# Side-chain edits in a minibinder against a DNA ligase D phosphoesterase domain

The target was a bacterial DNA ligase D 3'-phosphoesterase domain-containing protein.

Target sequence: MTTRADKLTTYRRKRDFTRTREPAGGGRSKSSKLAYVIQKHAASRLHYDLRLELDGVMKSWAVPKGPSLDPSVKRLAIHVEDHPIEYNRFEGTIPAGEYGGGTVMVWDYGTYTSANGEGDPEQALREGYRIGDFKFVLRGKRLRGSWVLVRTKGWGDRSRQGQWLLIKHRDDDADPDTDPVAEYLTSATSGRTMEEIAEGKPAKRPRKPRG

Starting minibinder: QLTEEEIRKNKEAFVEDWIELLEEKIAEARANGEAVSAEALRKFIKQMLEFYEDLSDFLEERAQ

Predicted structure:
């Protein structure tokens, strides 16, 4: 039986927590709802990390071009190591020379559930993840509605690590005319741009007048 | 971080997976008595090459 600590072995091995502000993990979520996050990551090239909570960790994919709201568009989603749930709030800079160096923004966040309507939603999600047909409904600040992550077929052992495609399902939240990665350029939590996060500037929140 | 060998193997596996997908699409079309047009093939190859570039860039950022 794989524990949460076992699922984070690769995450921890790749990082030096004396040199990065990334969390080591190990906490436990008490929410009955499953977490969803997209973190925008600006290293030498830009990509978006989609993370979906399952079995006490965040299942994670790197999406180089980010999500599309156009159901006719397929986005490459590269399956990567599980991340701790505590990482979902991480916004800041990973030092150059460290694994995954660059600036990280919380681009979207919220909850999600299974798009399959029968039985236990978590059981449906586990089966979808196992077979590479992972259908879910997002309730994010920016992204909503029905989506799928489909693992491409392969042969040999790499079928467990095969390439995935992120696809928006056709529903009321589909919008072929809006590019969400061009529309939303600031953090969903702090309001900062990538440059402001890299410079360590404080969060931008509406201020109440002193009364 | 990825070694050069791991990067090469990932790129090769990607290409092999996409060749298998193409072969399946051709076989499906033939089983249905349908022709496979040159335009459909060009679109498929263009999509594969765009994904290959994206994968390659991602892997190279993680090189040792």
């Amino acid at each position: 039986m794989t524990t949460r600590a076992d699922k984070l072995t690769t995450y921890r091995r790749k990082r030096d927590f004396t040199r990065t502000r990334e969390p080591a993990g190990g906490g436990r979520s008490k929410s009955s709802k499953l977490a969803y996050v997209i973190q925008k990551h600006a290293a030498s090239r830009l990509h978006y990390d989609l993370r979906l909570e399952l079995d006490g960790v965040m299942k994670s994919w790197a999406v180089p071009k980010g999500p599309s709201l156009d159901p006719s568009v397929k986005r490459l989603a590269i399956h990567v190591e599980d991340h701790p749930i505590e990482y979902n709030r991480f916004e800041g800079t990973i030092p150059a020379g460290e694994y995954g160096g660059g600036t990280v923004m919380v681009w979207d966040y919220g909850t999600y559930t299974s798009a399959n309507g029968e039985g236990d939603p978590e059981q449906a999600l586990r089966e979808g993840y196992r077979i590479g047909d992972f259908k879910f409904v997002l309730r994010g600040k920016r992204l909503r509605g029905s989506w799928v992550l489909v693992r491409t077929k392969g042969w040999g052992d790499r079928s467990r690590q095969g390439q995935w495609l992120l696809i928006k399902h056709r529903d009321d939240d589909a919008d072929p005319d809006t590019d969400p990665v061009a529309e939303y350029l600031t953090s969903a939590t702090s309001g900062r741009t990538m440059e402001e996060i890299a410079e360590g500037k404080p969060a931008k929140r509406p201020r109440k007048p002193r009364g | 971080q990825l070694t050069e060998e791991e990067i090469r193997k990932n790129k090769e596996a990607f290409v092999e997976d996409w060749i298998e997908l193409l072969e399946e699409k051709i076989a499906e079309a033939r089983a249905n008595g349908e022709a496979v047009s040159a335009e459909a093939l060009r679109k498929f190859i263009k999509q594969m090459l765009e994904f290959y570039e994206d994968l390659s860039d991602f892997l190279e950022e993680r090189a040792q």

All structures and binding outcomes here are predictions, with no affinity measurements behind them.

## The binder helices and the target's Arg45 loop

Mutant 1 introduced p.Glu16Tyr and p.Leu55Gln into the starting binder, the initial baseline. Glu16, in helix 1, had no stable target contact, while Leu55, in helix 2, lay against target Ile78 and Gln163. The result was a large predicted loss, and both edits were dropped. No reliable bound structure emerged. A polar amide may have suited the surface at target Ile78 poorly, although the edits were not tested separately.

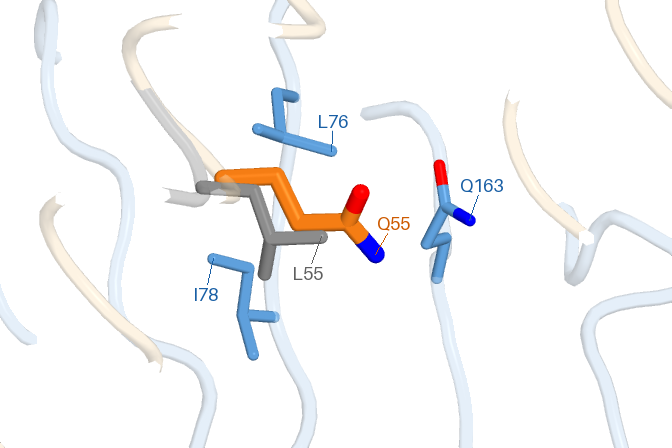
The p.Leu55Gln edit, with the old side chain in gray, the new in orange, and target Leu76, Ile78 and Gln163 in blue. Only one of the repeated predictions is pictured each time, with dashes for its possible hydrogen bonds; the text goes by what most predictions agree on, which may be fewer bonds.

Mutant 2 combined p.Asp17Ser and p.Asp57Asn. Asp17, in helix 1, grazed the target loop from Thr152 to Gly154, and Asp57, in helix 2, formed a salt bridge with target Arg45. The pair was predicted to improve binding and entered the baseline. Ser17 hydrogen-bonded to the backbone of target Lys153, while Asn57 stayed against target Arg45 without the salt bridge. The small hydroxyl may have fitted the loop better than a carboxylate, but either edit could have contributed.

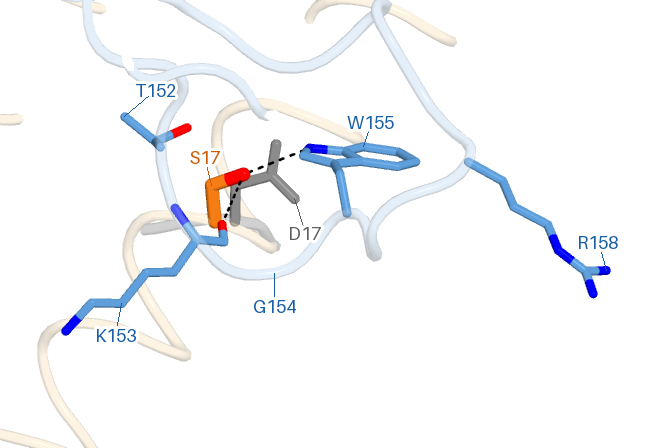
The p.Asp17Ser edit beside target Thr152, Lys153, Gly154 and Trp155.

Mutant 3 carried p.Phe14Leu and p.Glu61His. Phe14, in helix 1, rested on target Gln163, and Glu61, in helix 2, hydrogen-bonded to the side chain and backbone of target Ser44. The predicted effect was negative, so the baseline stood. Leu14 kept its partner and binder Arg62 gained a hydrogen bond to target Tyr99, but His61 merely leaned on target Ser44 and Arg45. The lost serine bonds or the smaller side chain at 14 could explain the decline.

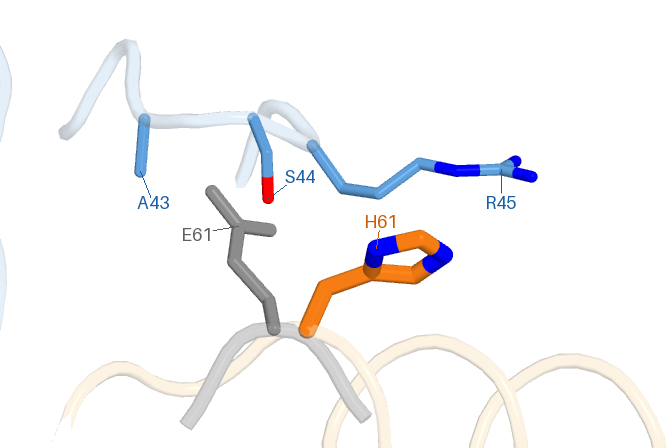
The p.Glu61His edit with target Ala43, Ser44 and Arg45.

## Binder helix 2 and its flanks

Mutant 4 paired p.Asp54Tyr with p.Phe58Leu. Asp54 touched target Pro64 and formed a salt bridge with Lys65, while binder Phe58 sat against target His47, Ala62, Ile78 and Val80. This mutant was expected to be a much weaker binder and was discarded. It could not be placed confidently on the target, perhaps because a charge pair and a broad aromatic contact were removed together.

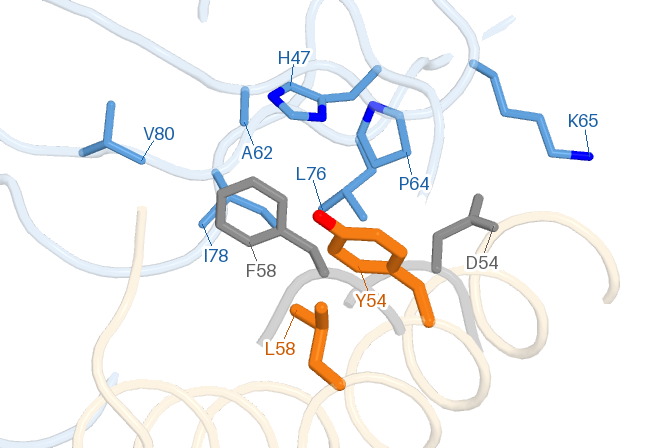
The p.Asp54Tyr and p.Phe58Leu edits among target His47, Ala62, Pro64, Lys65, Ile78 and Val80.

Mutant 5 joined the reversion p.Asn57Asp to p.Arg62His. The old residues contacted target Arg45 and Tyr99, respectively. The edits were predicted to be harmful and were not kept. Asp57 regained its salt bridge, and His62 still met target Tyr99. The contacts did not explain the loss, but restoring a charge pair evidently did not guarantee a gain.

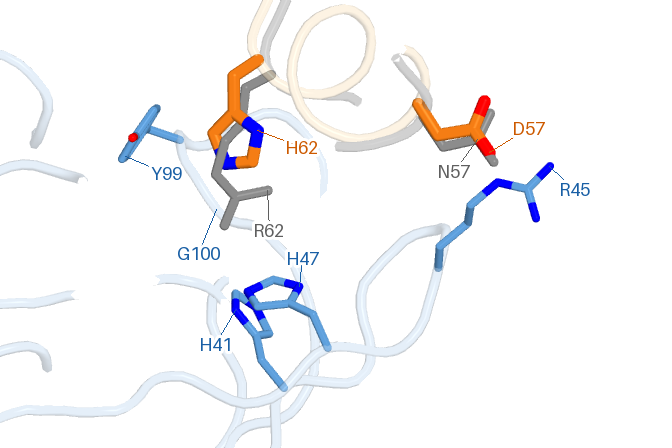
The p.Asn57Asp and p.Arg62His edits near target Arg45, His47 and Tyr99.

Mutant 6 comprised p.Glu24Tyr, p.Phe51Tyr and p.Asn57Glu. Glu24, in helix 1, formed a salt bridge with target Lys153; Phe51 covered target Lys74, Arg75, Leu76 and Leu165; and Asn57 touched target Arg45. A large predicted loss left the baseline unchanged. Without a dependable model of the complex, the cause remained open. Candidates included the missing salt bridge and the cost of burying a hydroxyl beside the target's leucines.

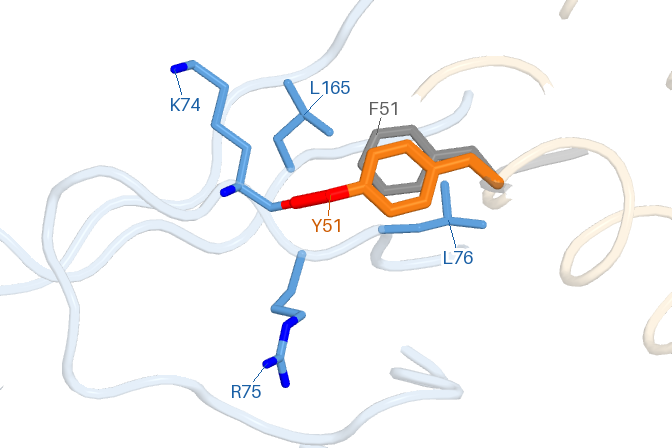
The p.Phe51Tyr edit with target Lys74, Arg75, Leu76 and Leu165.

Mutant 7 contained p.Gln1Arg, p.Asn57Phe and p.Glu61Asp. The terminal Gln1 brushed target Gly97 and Tyr99, Asn57 lay along target Arg45, and Glu61 hydrogen-bonded to target Ser44. The set was predicted to impair binding severely and was rejected. Its bound position was uncertain. A bulky ring at 57 may have suited this polar loop poorly, though no edit was isolated.

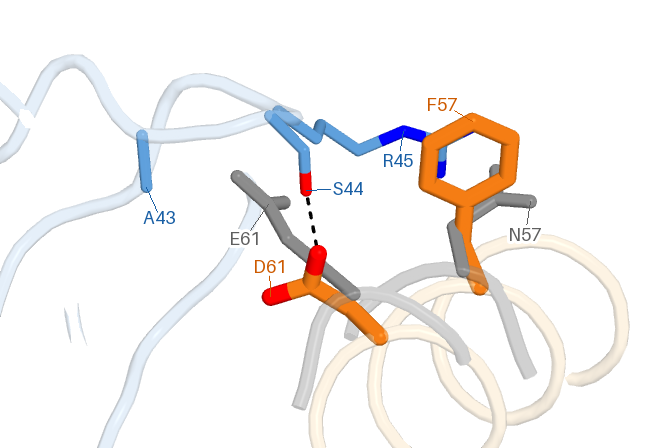
The p.Asn57Phe and p.Glu61Asp edits beside target Ala43, Ser44 and Arg45.

Mutant 8 combined p.Glu24Tyr with p.Phe51Val, again replacing the acid paired with target Lys153 and the ring over target Leu76 and its neighbors. The predicted effect was strongly negative, and neither edit was retained. No trustworthy complex was obtained. Valine may have been too small for the site, but p.Glu24Tyr, shared with mutant 6, could also account for both losses.

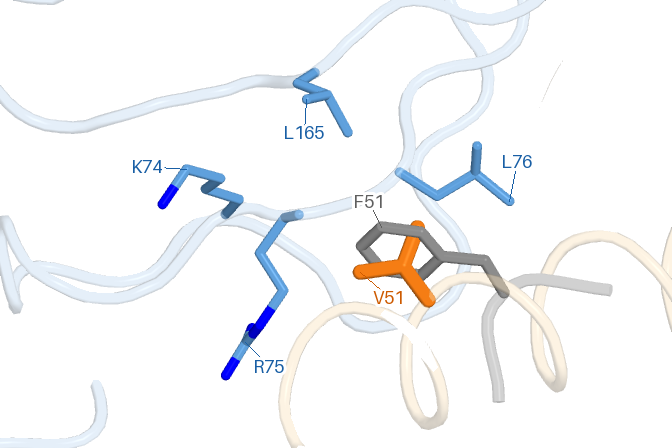
The p.Phe51Val edit with target Lys74, Arg75, Leu76 and Leu165.

Mutant 9 carried p.Asn10Gln and p.Glu61Asp. Asn10, in helix 1, had no persistent partner, whereas Glu61 bonded to the backbone and side chain of target Ser44. A predicted gain made this the new baseline. Asp61 kept only the side-chain bond, Gln10 remained unengaged, and binder Leu21 now reached target Thr152. These contacts offered no clear explanation, but the result suggested that p.Glu61Asp alone had not caused the loss in mutant 7.

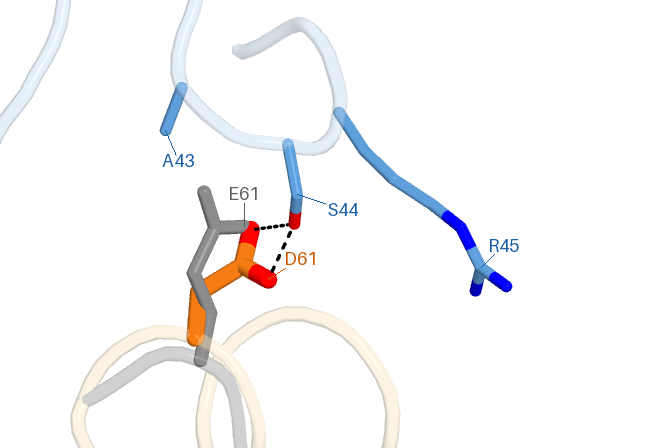
The p.Glu61Asp edit next to target Ala43, Ser44 and Arg45.

## The target strands around binder position 58

Mutant 10 introduced p.Val36Ala and p.Phe58Trp. Val36, in the binder's connecting loop, made no lasting target contact, and Phe58 occupied the patch formed by target His47, Ala62, Ile78 and Val80. The mutant was expected to be a weaker binder and was set aside. Ala36 also found no partner, and Trp58 kept the patch except for target His47. The larger indole may have fitted less well in this binding orientation.

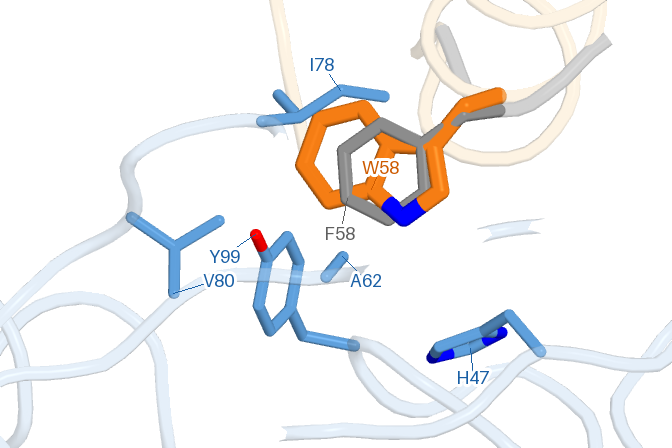
The p.Phe58Trp edit amid target His47, Ala62, Ile78, Val80 and Tyr99.

Mutant 11 brought together p.Gln1Arg, p.Phe58Trp and p.Arg62His. Gln1 skimmed target Gly97 and Tyr99, Phe58 filled the same patch, and Arg62 rested on target Tyr99 and Gly100. The combination was predicted to be harmful, and the baseline held. Arg1 stayed peripheral, Trp58 again missed target His47, and His62 retained only target Tyr99. Binder Ser17 and Leu21 also lost their contacts with the target's Thr152 loop, suggesting that the disturbance extended to helix 1.

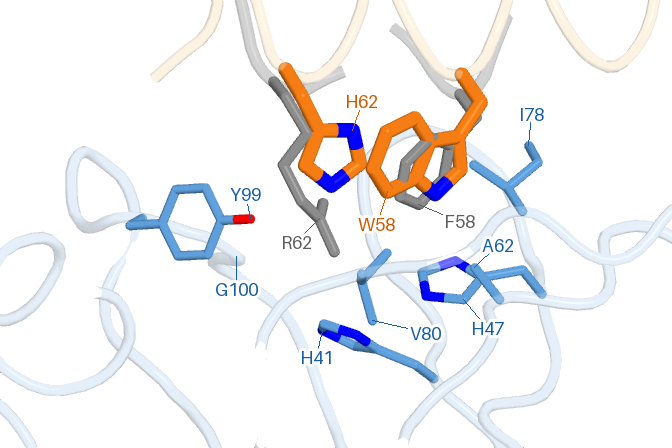
The p.Phe58Trp and p.Arg62His edits with target His47, Ala62, Ile78, Tyr99 and Gly100.

Mutant 12 consisted of p.Leu2Tyr, p.Phe51Ile and p.Phe58Trp. Leu2, in the terminal loop, had no regular partner; Phe51 covered target Lys74 to Leu76 and Leu165; and Phe58 lay on the target's His47 patch. The predicted effect was positive, and all three edits were carried forward.

The binder shifted on the target. Trp58 now met target His47, Ala62 and Ile78, Ile51 touched target Lys74 and Leu76, and Tyr2 remained free. In helix 1, Ser17 and Leu21 released the target's Thr152 loop, while Gln10 hydrogen-bonded to target Gln163 and Trp18 settled against target Lys74 and Leu165. The smaller residue at 51 plausibly allowed an orientation that accommodated tryptophan at 58, which both earlier combinations had disfavored.

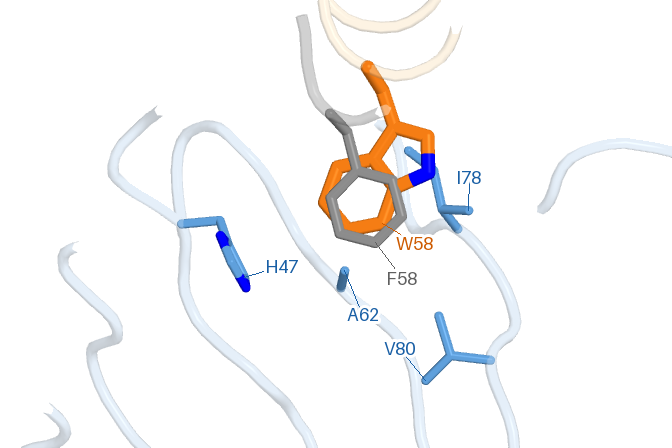
The p.Phe58Trp edit against target His47, Ala62, Ile78 and Val80.

## The target's lysine-bearing loops

Mutant 13 made the helix 2 edits p.Gln47Tyr and p.Asp54Val. Gln47 hydrogen-bonded to the target backbone at Ser72 and Lys74 and lay against Val73 and Lys74. Binder Asp54 touched target Pro64 and paired with the charge of Lys65. The edits were predicted to impair binding greatly and were dropped. Tyr47 kept only its contacts with target Lys74, and Val54 met target Pro64, Lys65 and Leu76 without a salt bridge. Binder Trp18 and Ile51 lost target Lys74, although Ser17 regained its backbone bond. Nonpolar contact apparently could not replace the lost polar interactions.

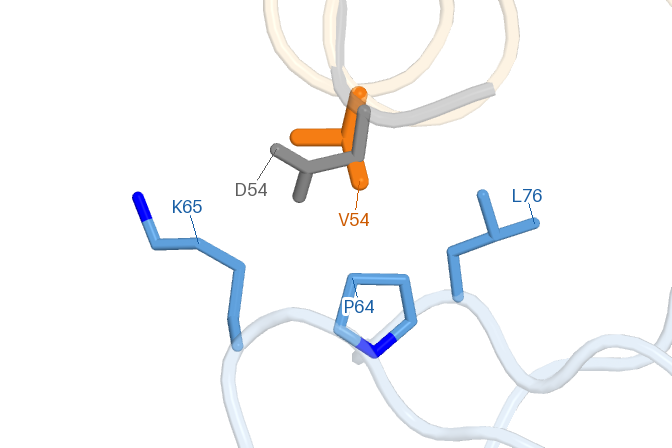
The p.Asp54Val edit near target Pro64, Lys65 and Leu76.

Mutant 14 paired p.Glu20Phe with p.Lys43Ser. Glu20, in helix 1, formed a salt bridge with target Lys153, and Lys43, in helix 2, hydrogen-bonded to target Ser72. The outcome was a predicted loss, so the baseline remained. Phe20 lay against target Lys153, Ser43 had no stable partner, and binder Lys9 and Ala13 lost target Trp155. Forfeiting the polar links probably outweighed new backbone-mediated hydrogen bonds involving binder Gln10 and Ser17.

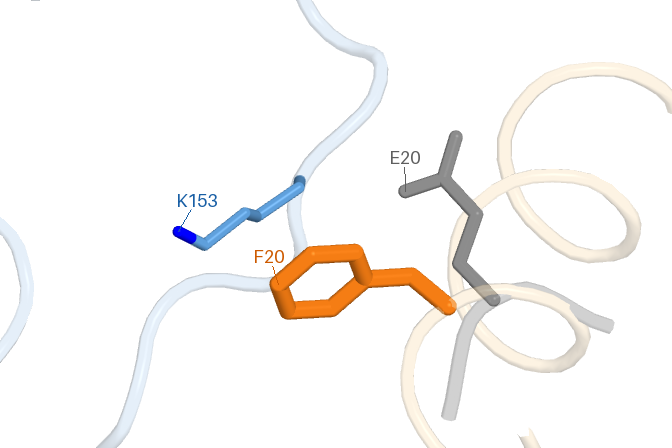
The p.Glu20Phe edit beside target Lys153.

Mutant 15 altered helix 1 with p.Glu16Gln, p.Trp18Gln and p.Leu21Glu. Of the old residues, only Trp18 consistently touched the target, at Lys74 and Leu165. The set was predicted to be helpful and was adopted. Gln16 had no partner and Gln18 only grazed target Lys74 and Thr152, but Glu21 formed a salt bridge with target Lys74. Pairing with this lysine's charge may have been worth more than the indole contact, although the edits were not separated.

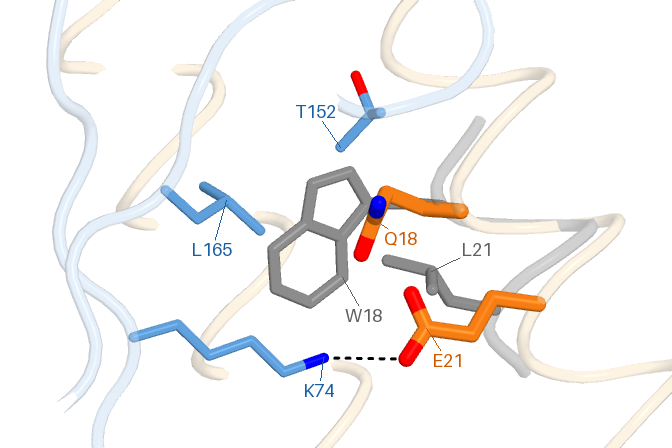
The p.Trp18Gln and p.Leu21Glu edits with target Lys74, Thr152 and Leu165.

## The interface as a whole

Mutant 15 was the best design overall and was expected to be a much stronger binder than the starting sequence. It also carried the edits of mutants 2, 9 and 12.

Final minibinder: QYTEEEIRKQKEAFVQSQIEELEEKIAEARANGEAVSAEALRKFIKQMLEIYEDLSNWLEDRAQ

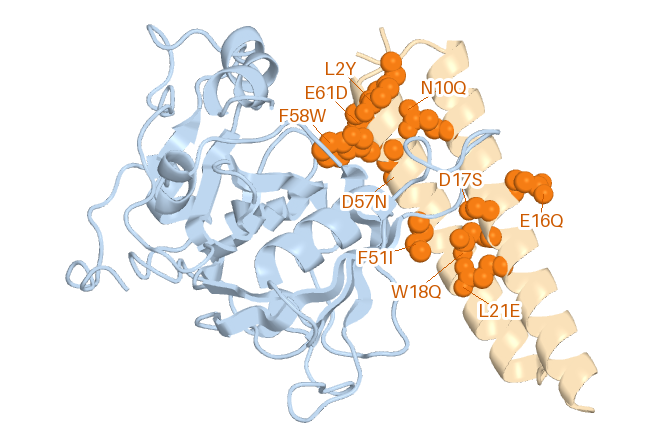
The final complex, with the target in pale blue, the binder in pale orange and side chains that differ from the start as orange spheres.

In this confidently modelled interface, the predictions favored a hydrophobic stripe on binder helix 2: Ile51 on target Lys74, Leu76 and Leu165, Leu55 on target Leu76 and Gln163, and an aromatic residue at 58 on target His47, Ala62 and Ile78. Tryptophan was favored there only in the shifted arrangement that included Ile51.

Around the stripe, the predictions favored acids at binder positions 20, 21, 54 and 61, facing target Lys153, Lys74, Lys65 and Arg45, respectively. Position 57 fared best as neutral asparagine. Binder Gln10, Lys43 and Gln47 supplied hydrogen bonds to target Gln163 and the Ser72 loop, and the small binder Ala13 sat against target Trp155.

The predictions disfavored combinations that put polar groups into the stripe, shrank the ring at 58, placed histidine at 61 or 62, or replaced lysine-paired acids with aromatic or aliphatic residues. Because every mutant carried several edits, these preferences for individual positions remained inferences.